Mutating a nanobody against a Bacteroidota ferredoxin

The starting design is a nanobody that sits against a ferredoxin from Bacteroidota, using all three CDRs and a little of its framework to cover a patch of loops and a short helical stretch.

Target sequence: MLYLHRKGKLSIDIKEDMAIKITDECINCGACEPECPNNAIYDAGSAWRFSDGTNLRGIIDFGATQVDAEAVQDAVSDEYYYIVSDKCTECKGFHDEPQCAAVCPVDCCVDDEDVRETETELLEKKAWLHQEG

Starting nanobody: QVQLQESGGGLVQAGGSLRLSCAASGNLDNILLEGWYRQAPGKERELVAGIVNEIPTVYADSVKGRFTISRDNAKNTVYLQMNSLKPEDTAVYYCAVTRRSPDSSYKKDKYWGQGTQVTVSS

A model of the two together, with the target as the first chain:
Amino acid sequence: MLYLHRKGKLSIDIKEDMAIKITDECINCGACEPECPNNAIYDAGSAWRFSDGTNLRGIIDFGATQVDAEAVQDAVSDEYYYIVSDKCTECKGFHDEPQCAAVCPVDCCVDDEDVRETETELLEKKAWLHQEG
Amino acid sequence: QVQLQESGGGLVQAGGSLRLSCAASGNLDNILLEGWYRQAPGKERELVAGIVNEIPTVYADSVKGRFTISRDNAKNTVYLQMNSLKPEDTAVYYCAVTRRSPDSSYKKDKYWGQGTQVTVSS
Repeated sequence: MLYLHRKGKLSIDIKEDMAIKITDECINCGACEPECPNNAIYDAGSAWRFSDGTNLRGIIDFGATQVDAEAVQDAVSDEYYYIVSDKCTECKGFHDEPQCAAVCPVDCCVDDEDVRETETELLEKKAWLHQEG
Repeated sequence: QVQLQESGGGLVQAGGSLRLSCAASGNLDNILLEGWYRQAPGKERELVAGIVNEIPTVYADSVKGRFTISRDNAKNTVYLQMNSLKPEDTAVYYCAVTRRSPDSSYKKDKYWGQGTQVTVSS
């Protein structure tokens, strides 16, 4: 639902943002994790949940299916800290810019060119994650 | 605007120990990383150990259990205690500091010392 991507388009949405990813330059220091307002960042090998640091509880709609927000999901990476893109809003509605990138000492928190979202979509995702409204 | 002065390198036999020091001066606000890197001939510079602000220290796998990084806040000095040295630890060791730029929190400034040679003989 909120996670549909508009790929391949020319820049009519000039203020399009990109999801944040962590590269293999990560030194596993953990400085980024507490800076995420949605708890989208996890230690290497750690399982994750939609409910962590959000107001999502119970069965939630996710695209064309339903998931349990409190269900344990497999780690995205066993080697590095990782960002769950479905929980990342690029800090829209909390900060002007991504805080994980601001604190990363090796600049491994970078734009993911394959995951593009408009500011409106990111604010809708924030509202969904925190059940605003 | 950060100056770094390394000391403590030298020649040591395998199994021996050395302690490297890095004295920092200048503008030390907003430090993100204080680290030791090393570069052996023909190889890329690699992080050996680092102190990330208020976060647990990090180490390269090849030195875990043998090297310890520490800081003396009063002296603005970072130390690398290197124990159980091996010939493969031979390299130029560089102190580095990364800090947030005063102009933007997203710009990082990285400063390097001149390097100190560590040579481990068998």

Numbering is sequential along each chain and follows no antibody scheme. On one side of the site, the nanobody's CDR2 residues Val52, Ile55 and Val58 gather around target Cys29, with Ile55 also reaching target Ala31, while framework Leu47 rests against target Ile27. Leu32 and Leu33 of CDR1 cover target Pro105.

CDR3 supplies the polar contacts. Its Arg100 hydrogen-bonds to the backbone of target Ala102, and its Lys108 bonds to the backbone of target Ala101 while forming a salt bridge with target Asp107. Its Tyr106 lies across target Glu97, Pro98, Ala101 and Ala102, hydrogen-bonding to the Glu97 backbone and to target Gln99.

All structures and effects on binding here are computed, and none has been tested experimentally. Each round mutates the parent, meaning the best design so far, and every mutation is in the nanobody.

Round 1. Once V52Y, Y106H and K108L are made, the predicted interaction with the target is undermined. The variant has no reliable placement, so we can only reason from the parent's contacts. Leucine cannot reproduce the lysine's salt bridge to target Asp107, histidine offers less surface than tyrosine, and a large ring replaces the valine beside target Cys29. Any of these could contribute.

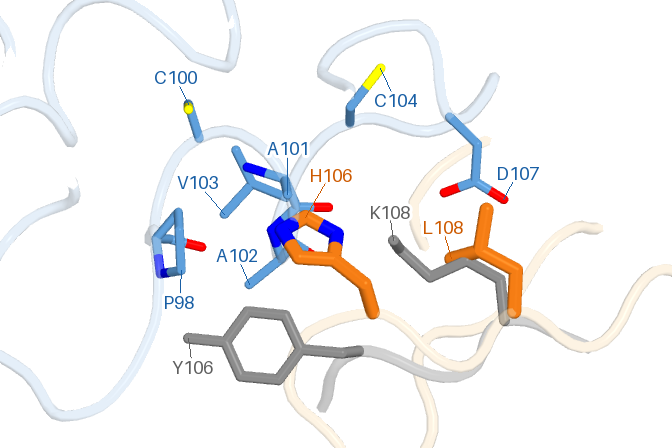
Y106H and K108L laid onto the parent's pose near target Pro98, Ala101, Ala102 and Asp107, with old side chains gray, new ones orange and target residues blue. These views use one predicted model apiece and draw its polar contacts as dashes; the discussion ignores those that don't recur across predictions.

Round 2. The V58I, T98S and Y106S variant looks like neither a better nor a worse binder than the parent in the model. Ser106 touches only target Ala101, giving up the tyrosine's hydrogen bonds and most of its packing, and nanobody Leu33 loses contact with target Pro105. In exchange, Ile58 reaches target Ile27 as well as Cys29, and Ser98 hydrogen-bonds to the backbone of Pro105, a residue the threonine only grazed. Nanobody Lys108 also gains a bond to the target Cys104 backbone, and nanobody Lys110 meets target Val106. Gains and losses may cancel, and the parent stays.

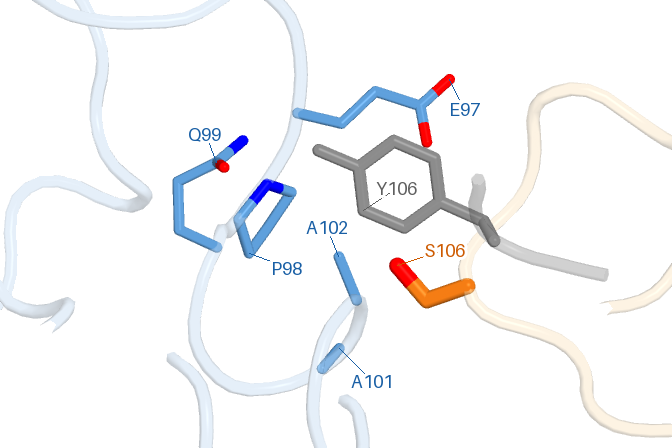
Y106S beside target Glu97, Pro98, Gln99, Ala101 and Ala102.

Round 3. The interaction made by the V52M variant is predicted to lose a great deal of strength against the parent. Val52 sits against target Cys29, whereas the methionine variant finds no convincing position on the target. Both side chains are hydrophobic, so I suspect shape: a short, branched residue fits where a long, flexible one may not.

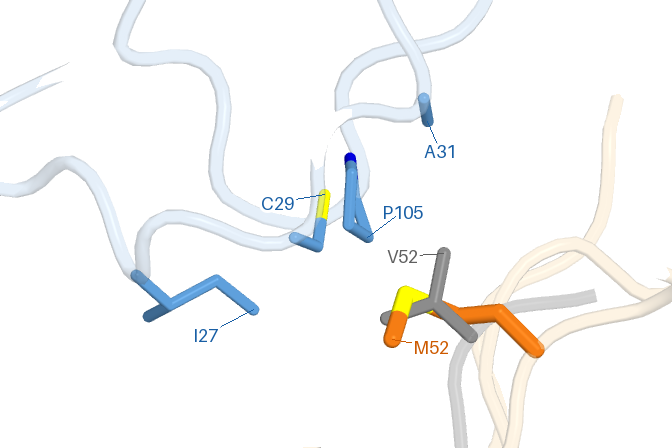
V52M among target Ile27, Cys29, Ala31 and Pro105.

Round 4. After L33D, V52E and Y106F, predicted binding deteriorates sharply, and the arrangement of the complex becomes uncertain. The side chains that met target Pro105 and Cys29 are now carboxylates, which are costly to bury against nonpolar surface. Phenylalanine also lacks the tyrosine's hydroxyl. The charges are the likelier culprits, though this round cannot separate the three changes.

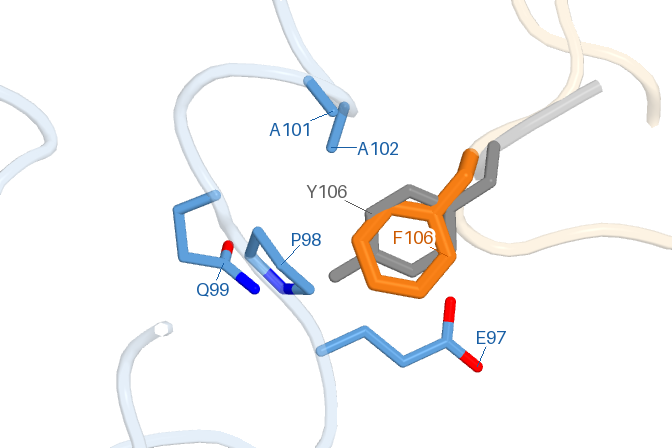
Y106F laid onto the parent's pose beside target Glu97, Pro98, Gln99, Ala101 and Ala102.

Round 5. Once K108M is made, the modelled interaction is weakened, and the nanobody no longer docks reliably. Methionine keeps much of lysine's length but lacks the charged amino group that engages target Asp107 and the Ala101 backbone. As a single mutation, this is good evidence that the lysine's charged tip matters.

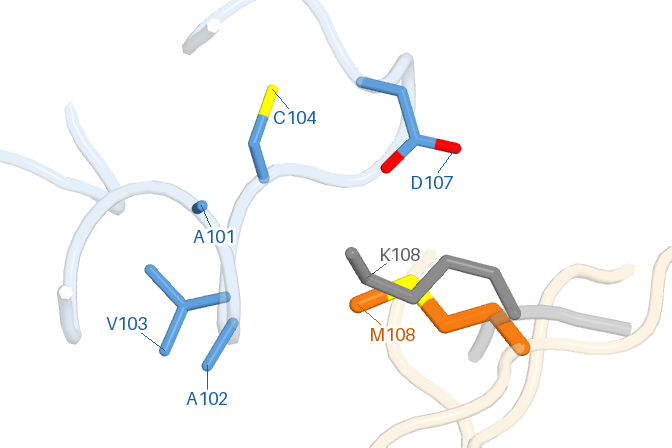
K108M laid onto the parent's pose near target Ala101, Cys104 and Asp107.

Round 6. The R100N variant is predicted to bind about as well as the parent. Asparagine hydrogen-bonds to the backbone of target Ala102 just as arginine does, which suggests that this contact needs neither a long side chain nor a positive charge. The starting design remains the parent.

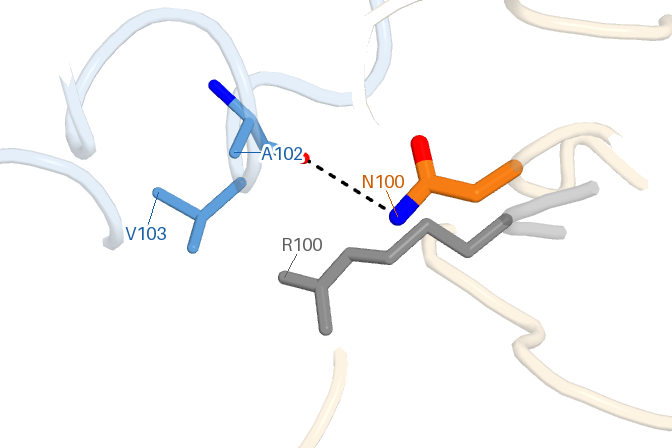
R100N next to target Ala102 and Val103.

Round 7. The interaction made by the L33T, I55M and Y106S variant loses much of its computed strength, and no dependable pose emerges. Threonine shortens the side chain covering target Pro105, methionine lengthens the one beside target Cys29 and Ala31, and serine removes the tyrosine ring. Y106S was tolerated with different partners in round 2, so either the other two mutations do the damage or the serine needs compensation that is missing here.

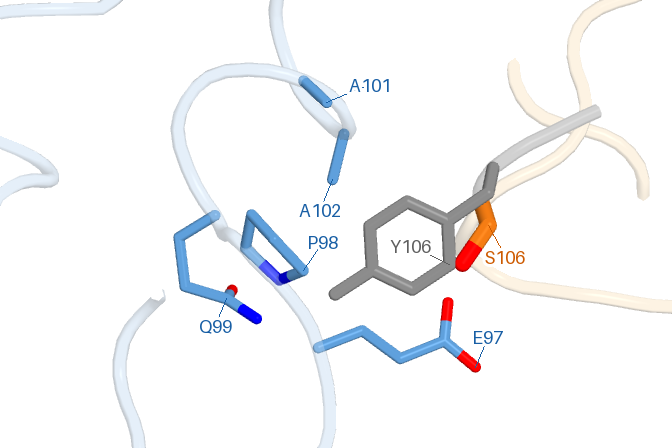
Y106S laid onto the parent's pose beside target Glu97, Pro98, Gln99, Ala101 and Ala102.

Round 8. After R100I, Y106V and K108Y, expected binding falls steeply. The variant cannot be placed with confidence, but the residues replaced are those that hydrogen-bond to the target backbone at Ala102, Glu97 and Ala101. Isoleucine and valine have no polar side-chain groups, and tyrosine cannot form the salt bridge to target Asp107. Losing so much of CDR3's polar anchoring together is a plausible cause.

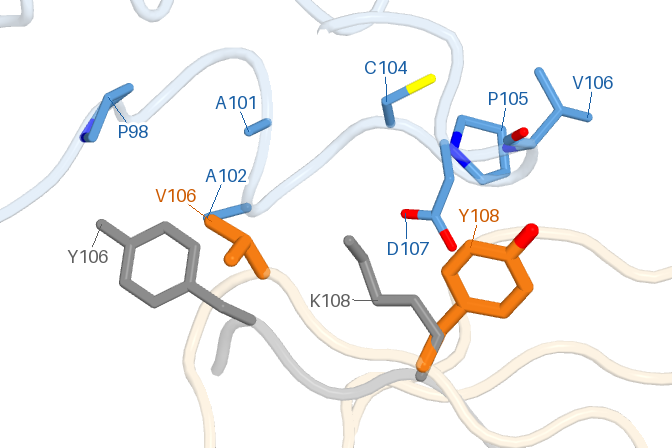
Y106V and K108Y laid onto the parent's pose near target Pro98, Ala101, Ala102 and Asp107.

Round 9. Once I55V is made, the predicted interaction is strengthened. Isoleucine touches both target Cys29 and Ala31, while valine, one carbon smaller, keeps only Ala31 in this model. A lost contact does not itself explain a gain, but the smaller side chain may let CDR2 settle more comfortably against the target loop. This variant becomes the parent.

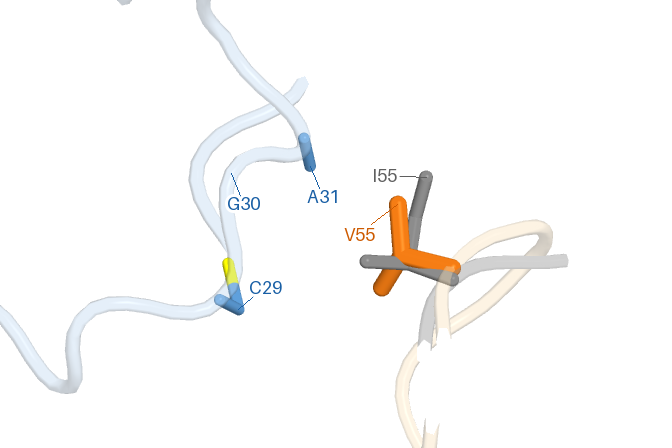
I55V against target Cys29, Gly30 and Ala31.

Round 10. The R100L, S105F and K108L variant looks like a far worse binder than the parent in the prediction, with no well-defined position on the target. In the parent, Arg100 bonds to the target Ala102 backbone and Ser105 to target Glu97. Lys108 bonds to the target backbone at Ala101 and Cys104 and holds Asp107 through packing, a main-chain hydrogen bond and the salt bridge. The hydrophobic replacements can make none of the polar side-chain contacts, and the lysine's loss probably contributes, as in round 5.

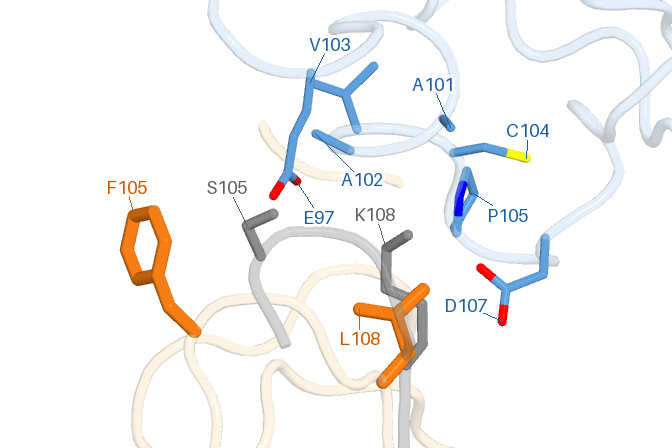
K108L and S105F laid onto the parent's pose near target Glu97, Ala101, Cys104 and Asp107.

Round 11. The interaction made by the N53R, T98V and R100W variant gains predicted strength over the parent. Trp100 keeps the hydrogen bond to the target Ala102 backbone and adds packing against target Val103, while nanobody Val52 now reaches target Pro105. Val98 only brushes Pro105, giving up the bond that threonine makes to its backbone in the parent, and nanobody Ser105 lets go of target Glu97. Position 53 has no persistent contact before or after. Tryptophan's pairing of a hydrogen-bond donor with a broad nonpolar face is an attractive explanation, but no variant isolates it. All three mutations are carried forward.

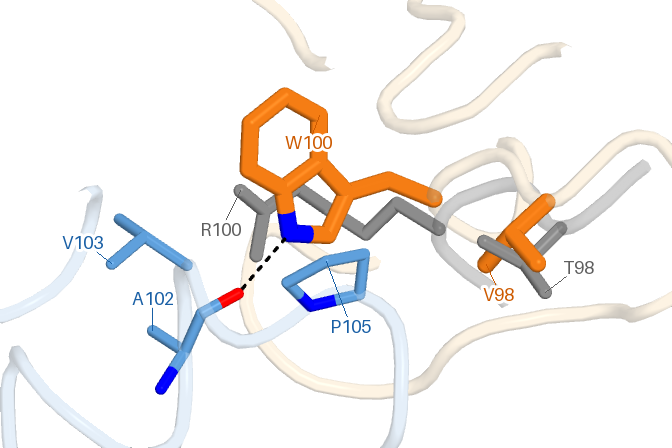
R100W and T98V beside target Ala102, Val103 and Pro105.

Round 12. After V52K, V55W and V58M, modelled binding deteriorates severely, leaving no trustworthy pose. The parent's three valines form a compact surface against target Cys29, Ala31 and Pro105. Every replacement is larger and one is charged, so crowding and a poorly solvated lysine are both reasonable suspects.

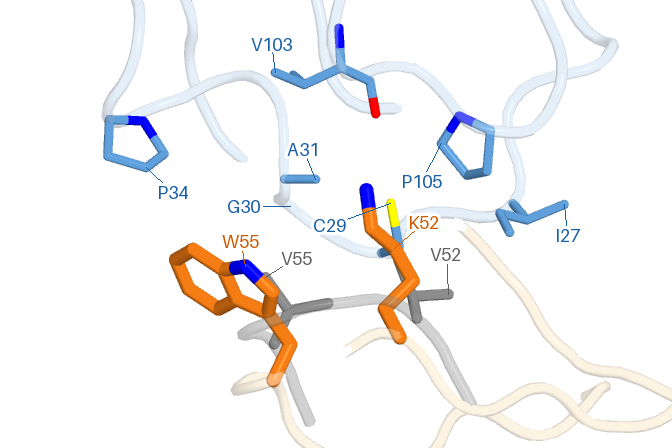
V52K and V55W laid onto the parent's pose near target Ile27, Cys29, Ala31, Pro34 and Pro105.

Round 13. Once L33V is made, the predicted interaction is badly undermined. Leu33 lies against target Pro105, and with valine there the nanobody has no settled placement. Valine is just as nonpolar in character but is shorter and branches nearer the backbone, so it may fail to reach the proline ring or may alter the shape of CDR1.

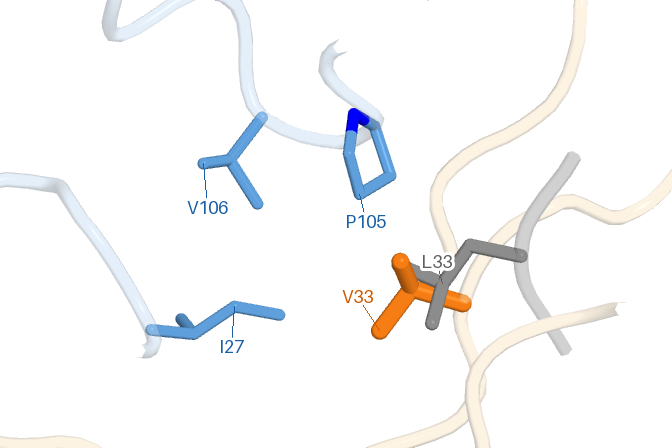
L33V near target Ile27, Pro105 and Val106.

Round 14. The V55I variant is modelled as a far worse binder than the parent. Restoring the original isoleucine keeps the contact with target Ala31 and recovers the one with Cys29, so the contacts alone do not account for the drop. The direction agrees with round 9, and Val55 stays.

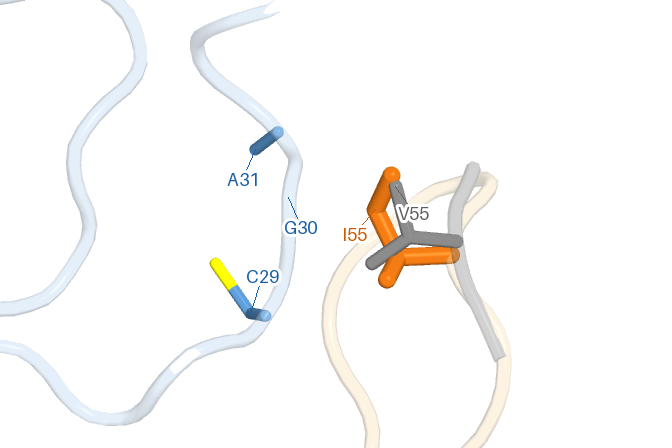
V55I against target Cys29, Gly30 and Ala31.

Round 15. The interaction made by the N30G, S101K and D109E variant is computed to gain strength over the parent. None of these positions touches the target consistently, before or after. Elsewhere, nanobody Val98 closes onto target Pro105 as nanobody Val52 leaves it, and Lys108 of the nanobody loses a bond to the target Ala102 backbone. These shifts do not clearly explain the gain. An effect on loop conformation is possible, as is longer-range attraction between the new lysine and this acidic target. The variant becomes the parent.

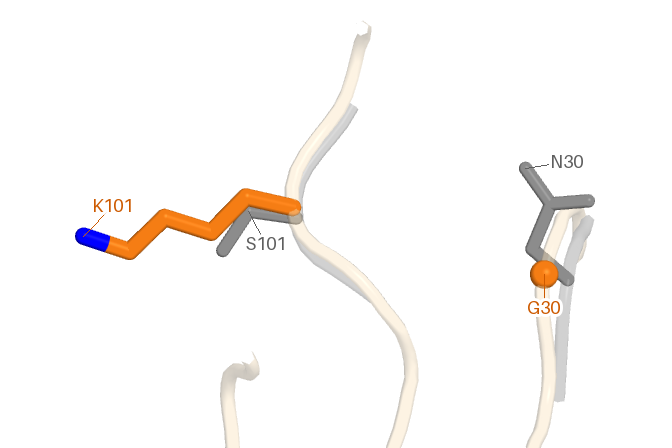
N30G and S101K, with no target residue close enough to be drawn.

Round 16. After V55I is made in this parent, predicted binding deteriorates markedly. Here valine and isoleucine both touch target Cys29 and Ala31, so avoiding Cys29 cannot be valine's general advantage. With isoleucine, nanobody Val52 regains target Pro105 and nanobody Leu32 loses target Val103, which hints that the extra carbon shifts how the whole nanobody sits. The parent is kept.

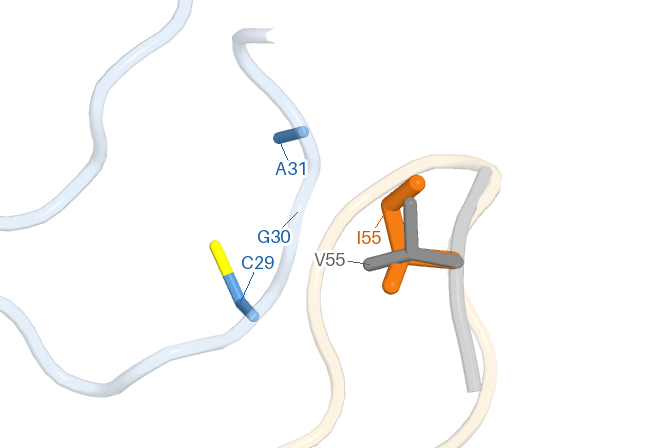
V55I beside target Cys29, Gly30 and Ala31.

The best design is the one from round 15, carrying N30G, N53R, I55V, T98V, R100W, S101K and D109E. It is predicted to bind far better than the starting nanobody, and its interface is modelled with confidence.

Final nanobody: QVQLQESGGGLVQAGGSLRLSCAASGNLDGILLEGWYRQAPGKERELVAGIVREVPTVYADSVKGRFTISRDNAKNTVYLQMNSLKPEDTAVYYCAVVRWKPDSSYKKEKYWGQGTQVTVSS

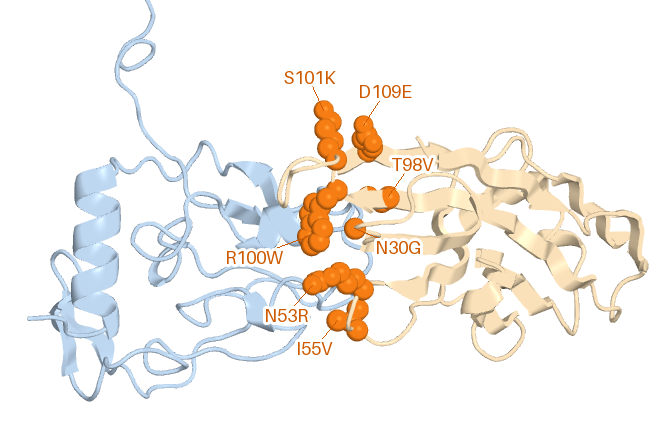
The whole final complex, with the target pale blue, the nanobody pale orange and the side chains that differ from the start shown as orange spheres.

Against this ferredoxin, the predictions favor a closely fitted hydrophobic surface with a polar anchor beside it. The target loop at Cys29 and Ala31 suits compact, branched side chains, here valines at nanobody positions 52, 55 and 58, with Leu47 against target Ile27. Position 55 consistently prefers valine to isoleucine, although isoleucine at 58 was tolerated in one combination. Target Pro105 is covered by nanobody Leu32, Leu33 and Val98, with Leu32 also reaching target Val103, and position 33 appears to need leucine's reach.

In CDR3, the predictions favor lysine at 108 to engage target Asp107 and the Ala101 backbone, since every variant without it fared worse. Position 100 accepts arginine, asparagine or tryptophan, each able to hydrogen-bond to the target Ala102 backbone. Tyr106 provides a broad face against target Glu97, Ala101 and Ala102, though its loss may be offset by contacts elsewhere. The changes to avoid are extra bulk at 52 or 55, a shorter side chain at 33 and an uncharged residue at 108. On the weaker evidence of combined mutations, the predictions also disfavor charges within the hydrophobic patch and purely aliphatic side chains at 100.